Scientist: The target is a DUF4437 domain-containing protein from a Chloroflexota bacterium: MIRSSILVASIVLAACGGAATPNTPTPQSASPAPTIVPLAFTPASSQPLELQWTKAPAAYPPGADISVLEGDTTKPGPYTLRLRFPDGYTLPPHAHPNDEHLTVIQGTFVIGMGRSASRETAKELPVGSFLLIPNRTDHYAWAKGETIVQLHGVGPGGLLYVNPADDPRNK

The starting design is a 70-residue minibinder: MKAKRLRIFFYGGMYFVINETEKLLEAALSEEELEEYIRNLEKKNVYLKFEDGLEGDMPVIYLDVEPKEE

Predicted structure:
């Protein structure tokens, strides 16, 4: 108990005083211009885009694959990734700590807003659709056909389930 | 439960708890919720080891959670 209170206080004081130094910016406009390095993923001629797919993190219900195009969702900073869902894959109600920018690359992403899944209010997003899901906004989804979505945002990101029993890590 | 290493830091007005072993977000918490999160860990049959650190200028607490034997 006392250790837990001391730990939180230590992080808060350090963040306010050290890591964030948010109220004393140092002008650096005279610094060298940042180097912009292009990053591209392009398909071979008549072939589909080849990505390195791995199992999605354990927070995702089983069956999803992930391919990270840039960045790291576990750290502050920009990231871009793709998720691949089999037909019928379901994401229970959840939110994210950050804004999630979603683009449908393949298949149909069916999504509804709220704390309880409802087929009546869900909306089907076909290939080419774009959706911004604001941080900490509860939503639920499922795939019609094999579905690929691209997500980008500023991390940290991840799944925060409305109902803890839906979290695969609790099963 | 499995042994794990957590990264805990304050960013964007929240305390993030990152499972470094599994590379995933475990929680994004207010100060009070983080205190409860830690208290709940302390109640489990585990060893806890805290280490202070920095990632760049950002303070980080590393927390190793290791199951005790039955």
């Amino acid at each position: 108990m006392i250790r837990s209170s001391i730990l939180v206080a230590s992080i808060v004081l350090a963040a306010c005083g050290g890591a964030a130094t948010p109220n004393t910016p140092t002008p650096q406009s005279a610094s060298p211009a940042p180097t912009i390095v292009p990053l591209a993923f392009t398909p071979a001629s008549s072939q589909p885009l080849e990505l390195q797919w791995t199992k999605a993190p354990a927070a995702y219900p089983p069956g999803a694959d992930i391919s990270v195009l840039e960045g790291d969702t576990t750290k502050p900073g920009p990231y871009t990734l793709r998720l691949r869902f089999p037909d019928g894959y379901t994401l229970p109600p959840h939110a994210h700590p950050n804004d999630e920018h979603l683009t449908v690359i393949q298949g149909t992403f069916v999504i509804g807003m709220g704390r309880s899944a409802s087929r009546e209010t869900a909306k089907e997003l076909p290939v080419g659709s774009f959706l911004l899901i604001p941080n900490r906004t509860d939503h639920y989804a499922w795939a019609k056909g094999e579905t690929i979505v691209q997500l980008h945002g500023v991390g940290p990101g991840g799944l925060l389930y409305v109902n803890p029993a839906d979290d695969p890590r609790n099963k | 439960m499995k042994a794990k290493r957590l990264r805990i830091f304050f960013y964007g007005g929240m305390y993030f708890v990152i499972n470094e072993t599994e590379k995933l977000l475990e929680a994004a918490l207010s100060e009070e919720e983080l205190e409860e999160y830690i208290r709940n860990l302390e109640k489990k049959n585990v060893y806890l080891k805290f280490e202070d650190g920095l990632e760049g200028d950002m303070p980080v607490i590393y927390l190793d959670v290791e199951p005790k034997e039955e």

How does it sit?

Colleague: Its first three strands lie against target loops around Pro76, Pro97 and Pro156. Its helix and nearby strand residues hold the target's greasy N-terminal helix, including Leu7, Val8 and Ile11. Every structure and binding effect here is predicted by computation, not measured.

Scientist: What happens with L25G and E35R?

Colleague: That variant is expected to be a far weaker binder. Binder Leu25 nestles against target Pro97, Gly157, Gly158 and Leu160, while binder Glu35 touches target Val8. The variant has no reliable placement, so its contacts are unknown. Losing leucine's bulk is a plausible cause, but the edits aren't separated.

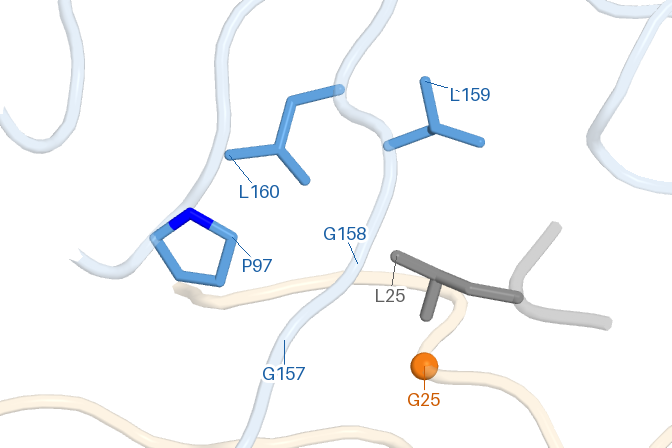
L25G near target Pro97 and Gly157 through Leu160, with the old side chain gray, the new one orange and target residues blue. Each close-up shows one of several predicted models, with close polar atoms joined by dashes; the text goes by what most predictions agree on, which may be fewer bonds.

Scientist: And M14E, in the second strand?

Colleague: We expect a stronger binder, and it becomes the current lead. Methionine rests on target Pro97, whereas glutamate forms a salt bridge with target Arg136. The backbone of binder Ala28 also gains a hydrogen bond to that arginine. Pairing charges seems worth more here than the nonpolar contact.

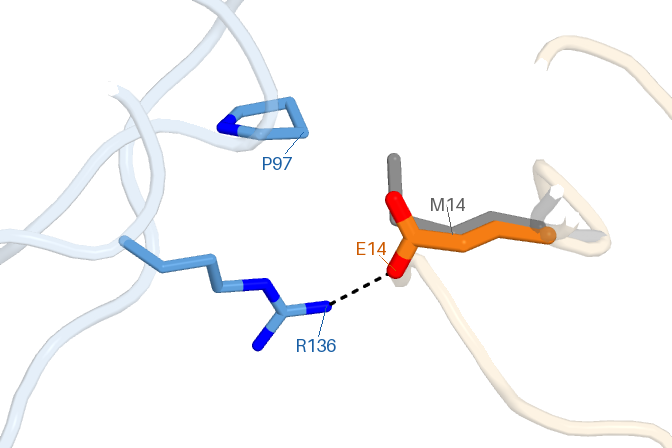
M14E with target Pro97 and Arg136, the old binder overlaid on the new pose.

Scientist: What about adding L24E and Y47D?

Colleague: The pair is expected to give a stronger binder, so both join the current lead. In the third strand, Leu24 simply leans on target Ala58 and Arg169. Glutamate keeps those contacts, reaches Pro57, hydrogen-bonds to the backbone of Ala58 and Ala59, and forms a salt bridge with Arg169. That probably explains the gain, although binder position 47, which has no lasting target contact either way, could contribute.

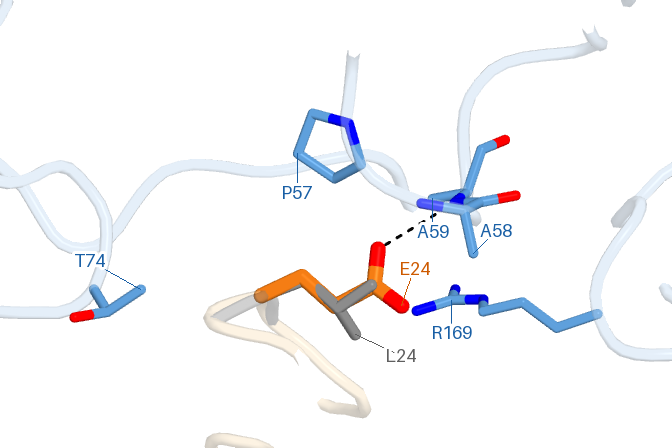
L24E with target Pro57, Ala58, Ala59, Thr74 and Arg169, the old binder overlaid on the new pose.

Scientist: How does F50W do?

Colleague: Predicted binding is about the same, so it isn't kept. Both rings, in the fourth strand, meet target Leu7. Tryptophan also reaches target Arg3, while binder Glu35 loses target Val8. The larger ring apparently fits without a net benefit.

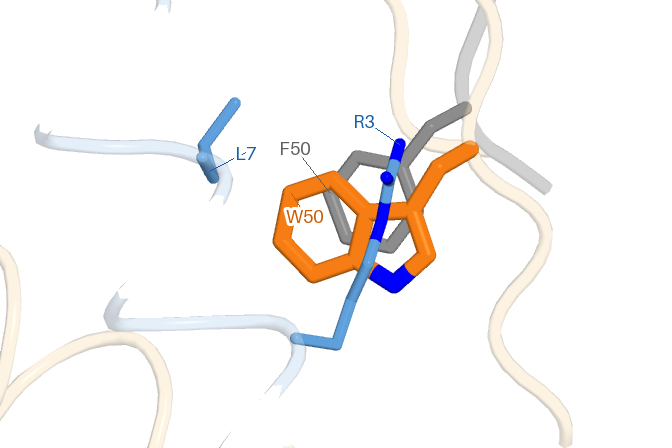
F50W beside target Arg3 and Leu7.

Scientist: Suppose we combine E31W and P59Y.

Colleague: A weaker binder is expected, and the current lead stays. Binder position 31, in the helix, moves from target Val8 to Val12. Position 59, in the fifth strand, keeps target Ala14 but loses Ala15. Other contacts form along the target helix, yet binder Tyr15 and Leu34 lose Ile11 and Val8, and binder Arg7 loses a hydrogen bond to Thr74. The added bulk may disturb the fit.

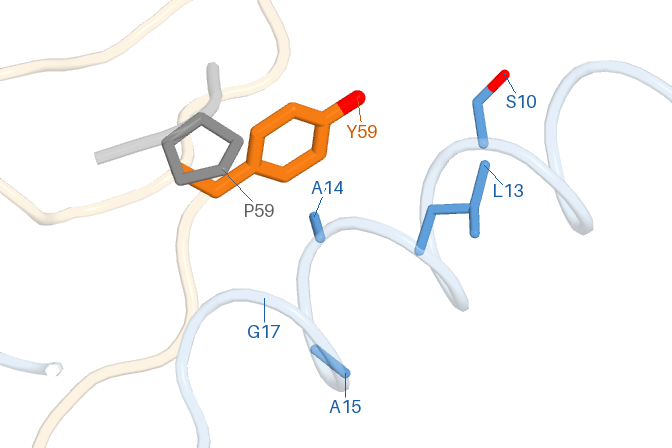
P59Y near target Ser10, Leu13, Ala14, Ala15 and Gly17.

Scientist: And Y11R with E26R?

Colleague: This one is expected to be a far weaker binder and is dropped. In the first strand, Tyr11 touches target Pro76 and Pro156, but arginine keeps only Pro76. Binder Glu26 just grazes target Arg169, whereas Arg26 puts a positive charge against it. Binder Glu24 also loses its packing with target Ala58. Both the missing ring and charge repulsion could hurt.

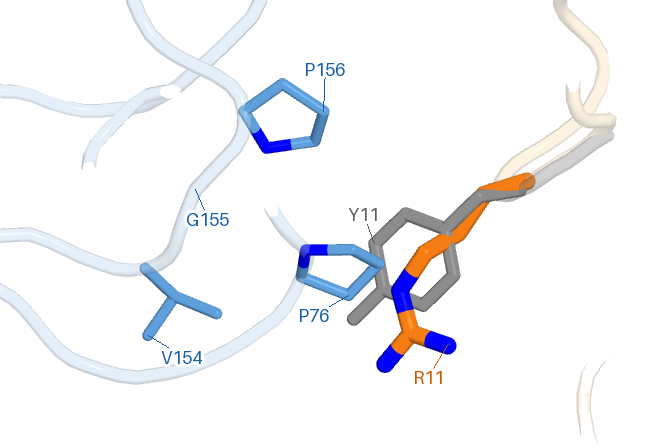
Y11R with target Pro76, Val154, Gly155 and Pro156.

Scientist: What does A28Q do?

Colleague: It is expected to make a much weaker binder, so alanine stays. Glutamine reaches target Pro97 and Leu160, but the backbone hydrogen bond to target Arg136 disappears. Perhaps only a small side chain lets the third strand approach closely enough.

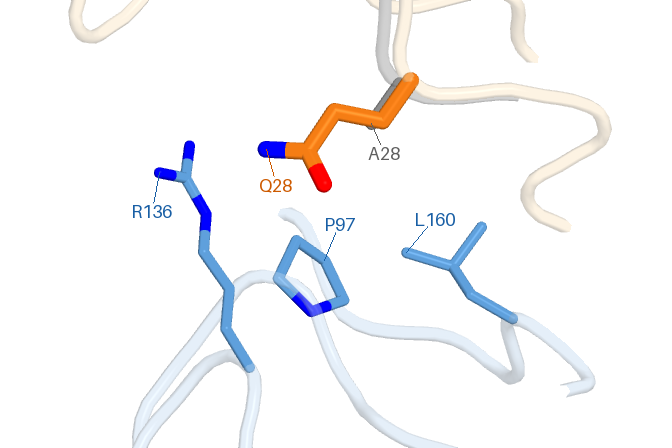
A28Q among target Pro97, Arg136 and Leu160.

Scientist: How about Y15L?

Colleague: There is essentially no change in expected binding, and the current lead stands. Leucine covers target Ile11 and Val12 as tyrosine does, while binder Glu31 and Glu35 pick up target Val12 and Ser5. This second-strand position seems to need a nonpolar surface, though not necessarily a ring.

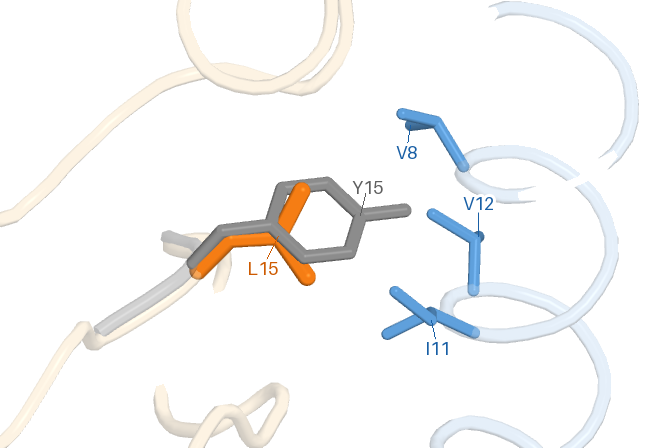
Y15L beside target Val8, Ile11 and Val12.

Scientist: What comes of F9H and E42W?

Colleague: Together they are expected to give a far weaker binder, and neither is kept. Binder Phe9 lies against target Pro76 and Pro156, which the more polar histidine only brushes. In the binder's helix, Glu42 hydrogen-bonds to target Ser4, while tryptophan finds no stable partner. The binder shifts, losing contacts with target Val8 and Ile11. Either edit could be responsible.

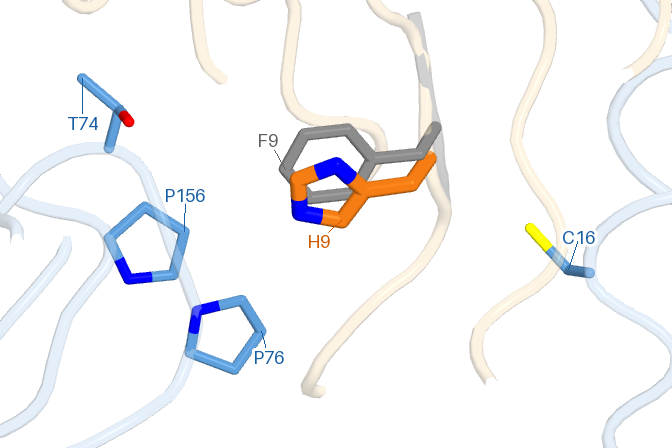
F9H near target Cys16, Thr74, Pro76 and Pro156.

Scientist: And F16H with E24A?

Colleague: The expectation is a far weaker binder, so the current lead holds. His16, in the binder's second strand, keeps phenylalanine's contacts with target Pro97 and Pro156. Binder Ala24, however, gives up the salt bridge to target Arg169 and the hydrogen bonds to Ala58 and Ala59. Binder Arg7 also loses a bond to target Thr74. Removing the glutamate looks costly, though histidine may share the blame.

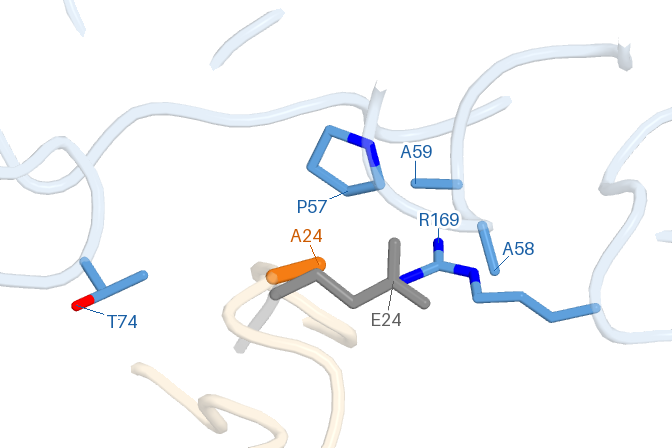
E24A with target Pro57, Ala58, Ala59, Thr74 and Arg169.

Scientist: What about F9N and I61L?

Colleague: That variant is expected to be a weaker binder and is set aside. Binder Asn9 loses target Pro156 and scarcely meets Pro76. Leu61, in the fifth strand, keeps isoleucine's contacts with target Leu7 and Ile11, and binder Ala28 gains target Pro97. Both polar replacements at position 9 suggest the prolines prefer a nonpolar ring, but neither comes alone.

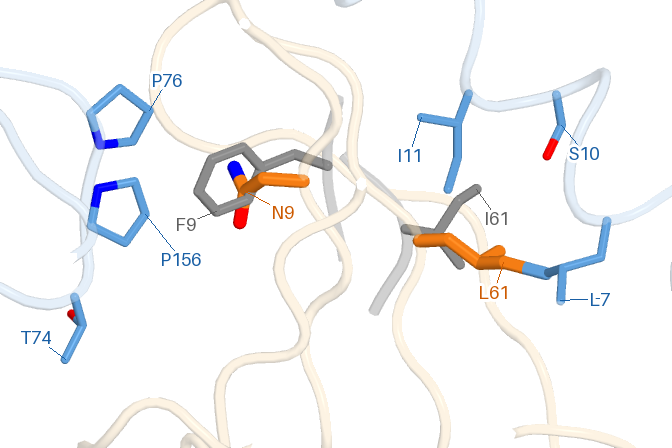
I61L and F9N with target Leu7, Ser10, Ile11, Thr74, Pro76 and Pro156.

Scientist: How does I8W fare?

Colleague: It is expected to be a weaker binder, so it isn't adopted. In the current lead, first-strand Ile8 touches target Ile11. Tryptophan loses that contact, and binder Glu31, Leu34 and Glu35 all lose target Val8. The big ring may disrupt how the target helix settles.

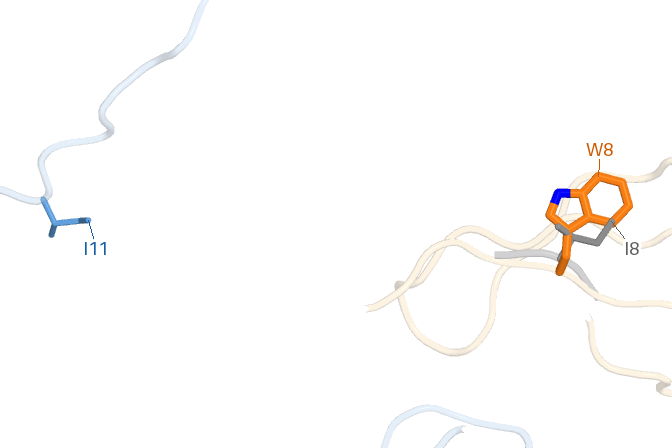
I8W beside target Ile11.

Scientist: And I8V?

Colleague: Expected binding stays about level, and isoleucine remains. Valine preserves the contact with target Ile11, which suggests that a compact, branched side chain is enough.

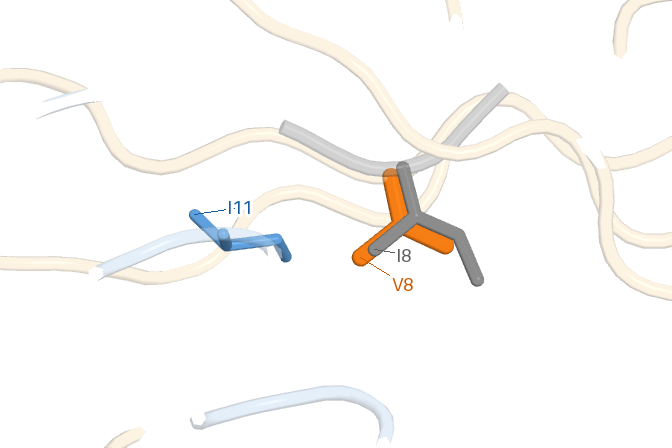
I8V beside target Ile11.

Scientist: What do R7Y and L34I do?

Colleague: They are expected to produce a weaker binder and aren't carried forward. First-strand Arg7 hydrogen-bonds to both the backbone and side chain of target Thr74, and tyrosine loses the backbone bond. Binder Ile34 hardly reaches target Val8, which leucine contacts well, and binder Glu24 loses its packing against target Arg169. Both edited sites loosen, so either may matter.

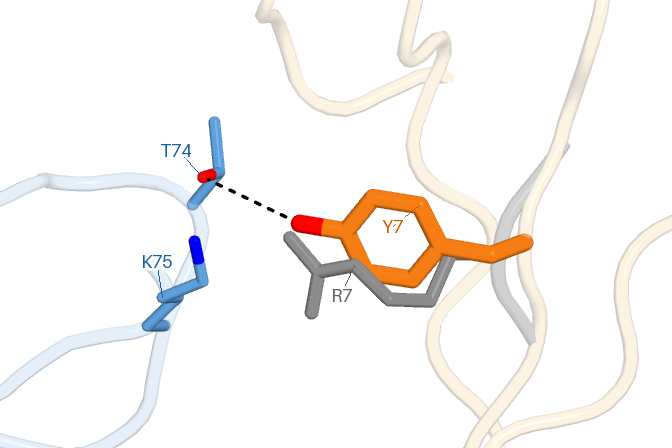
R7Y near target Thr74 and Lys75.

Scientist: What about L25I?

Colleague: Here a weaker binder is expected, and leucine stays. Isoleucine keeps the backbone hydrogen bond to target Arg169 and the contact with Gly158, but loses Pro97, Gly157 and Leu160. The two residues are isomers, so shape probably matters: isoleucine branches closer to the backbone and seems to fill this spot less well.

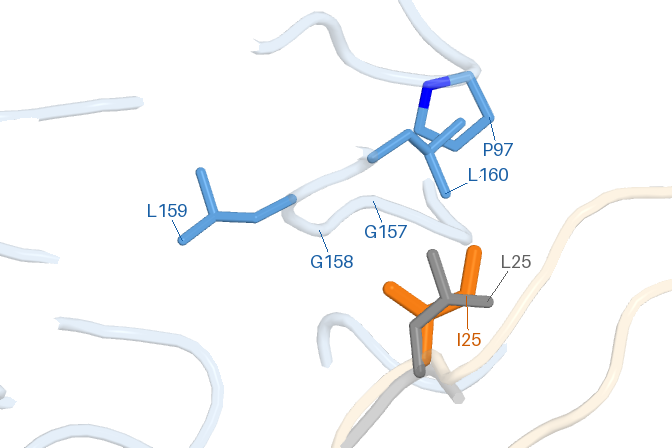
L25I with target Pro97 and Gly157 through Leu160.

Scientist: Which design comes out best overall?

Colleague: The one carrying M14E, L24E and Y47D, which is expected to be a far stronger binder than the start: MKAKRLRIFFYGGEYFVINETEKELEAALSEEELEEYIRNLEKKNVDLKFEDGLEGDMPVIYLDVEPKEE

Its interface is confidently modelled and also includes a salt bridge from binder Glu55 to target Lys75, with binder Met58 against target Pro76.

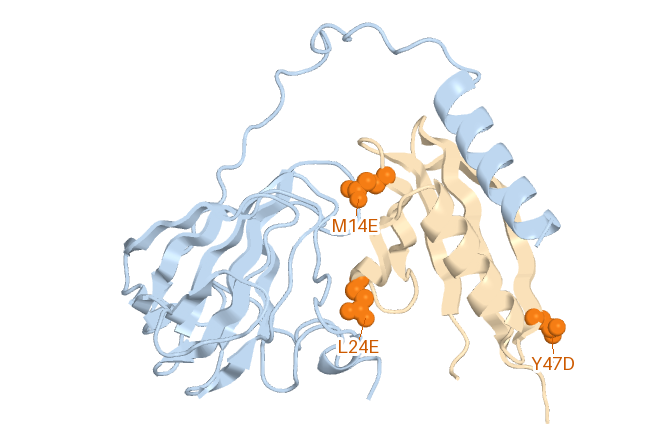
The final complex, with the target pale blue, the binder pale orange and side chains that differ from the start as orange spheres.

Scientist: So what does this target want from a binder?

Colleague: The predictions favor glutamates at binder positions 14 and 24, facing target Arg136 and Arg169, with leucine at 25 and a small alanine at 28. They also favor keeping aromatic rings at 9, 11 and 16 against the target's prolines, and arginine at 7 for target Thr74, though that evidence comes from paired edits. The target helix suits nonpolar side chains at binder positions 8, 15, 34, 50 and 61, with some latitude at 8, 15 and 50. Avoid bulk at 8 and 28 and trimming or reshaping binder Leu25, and be wary of polar residues at 9 or positive charge beside target Arg169.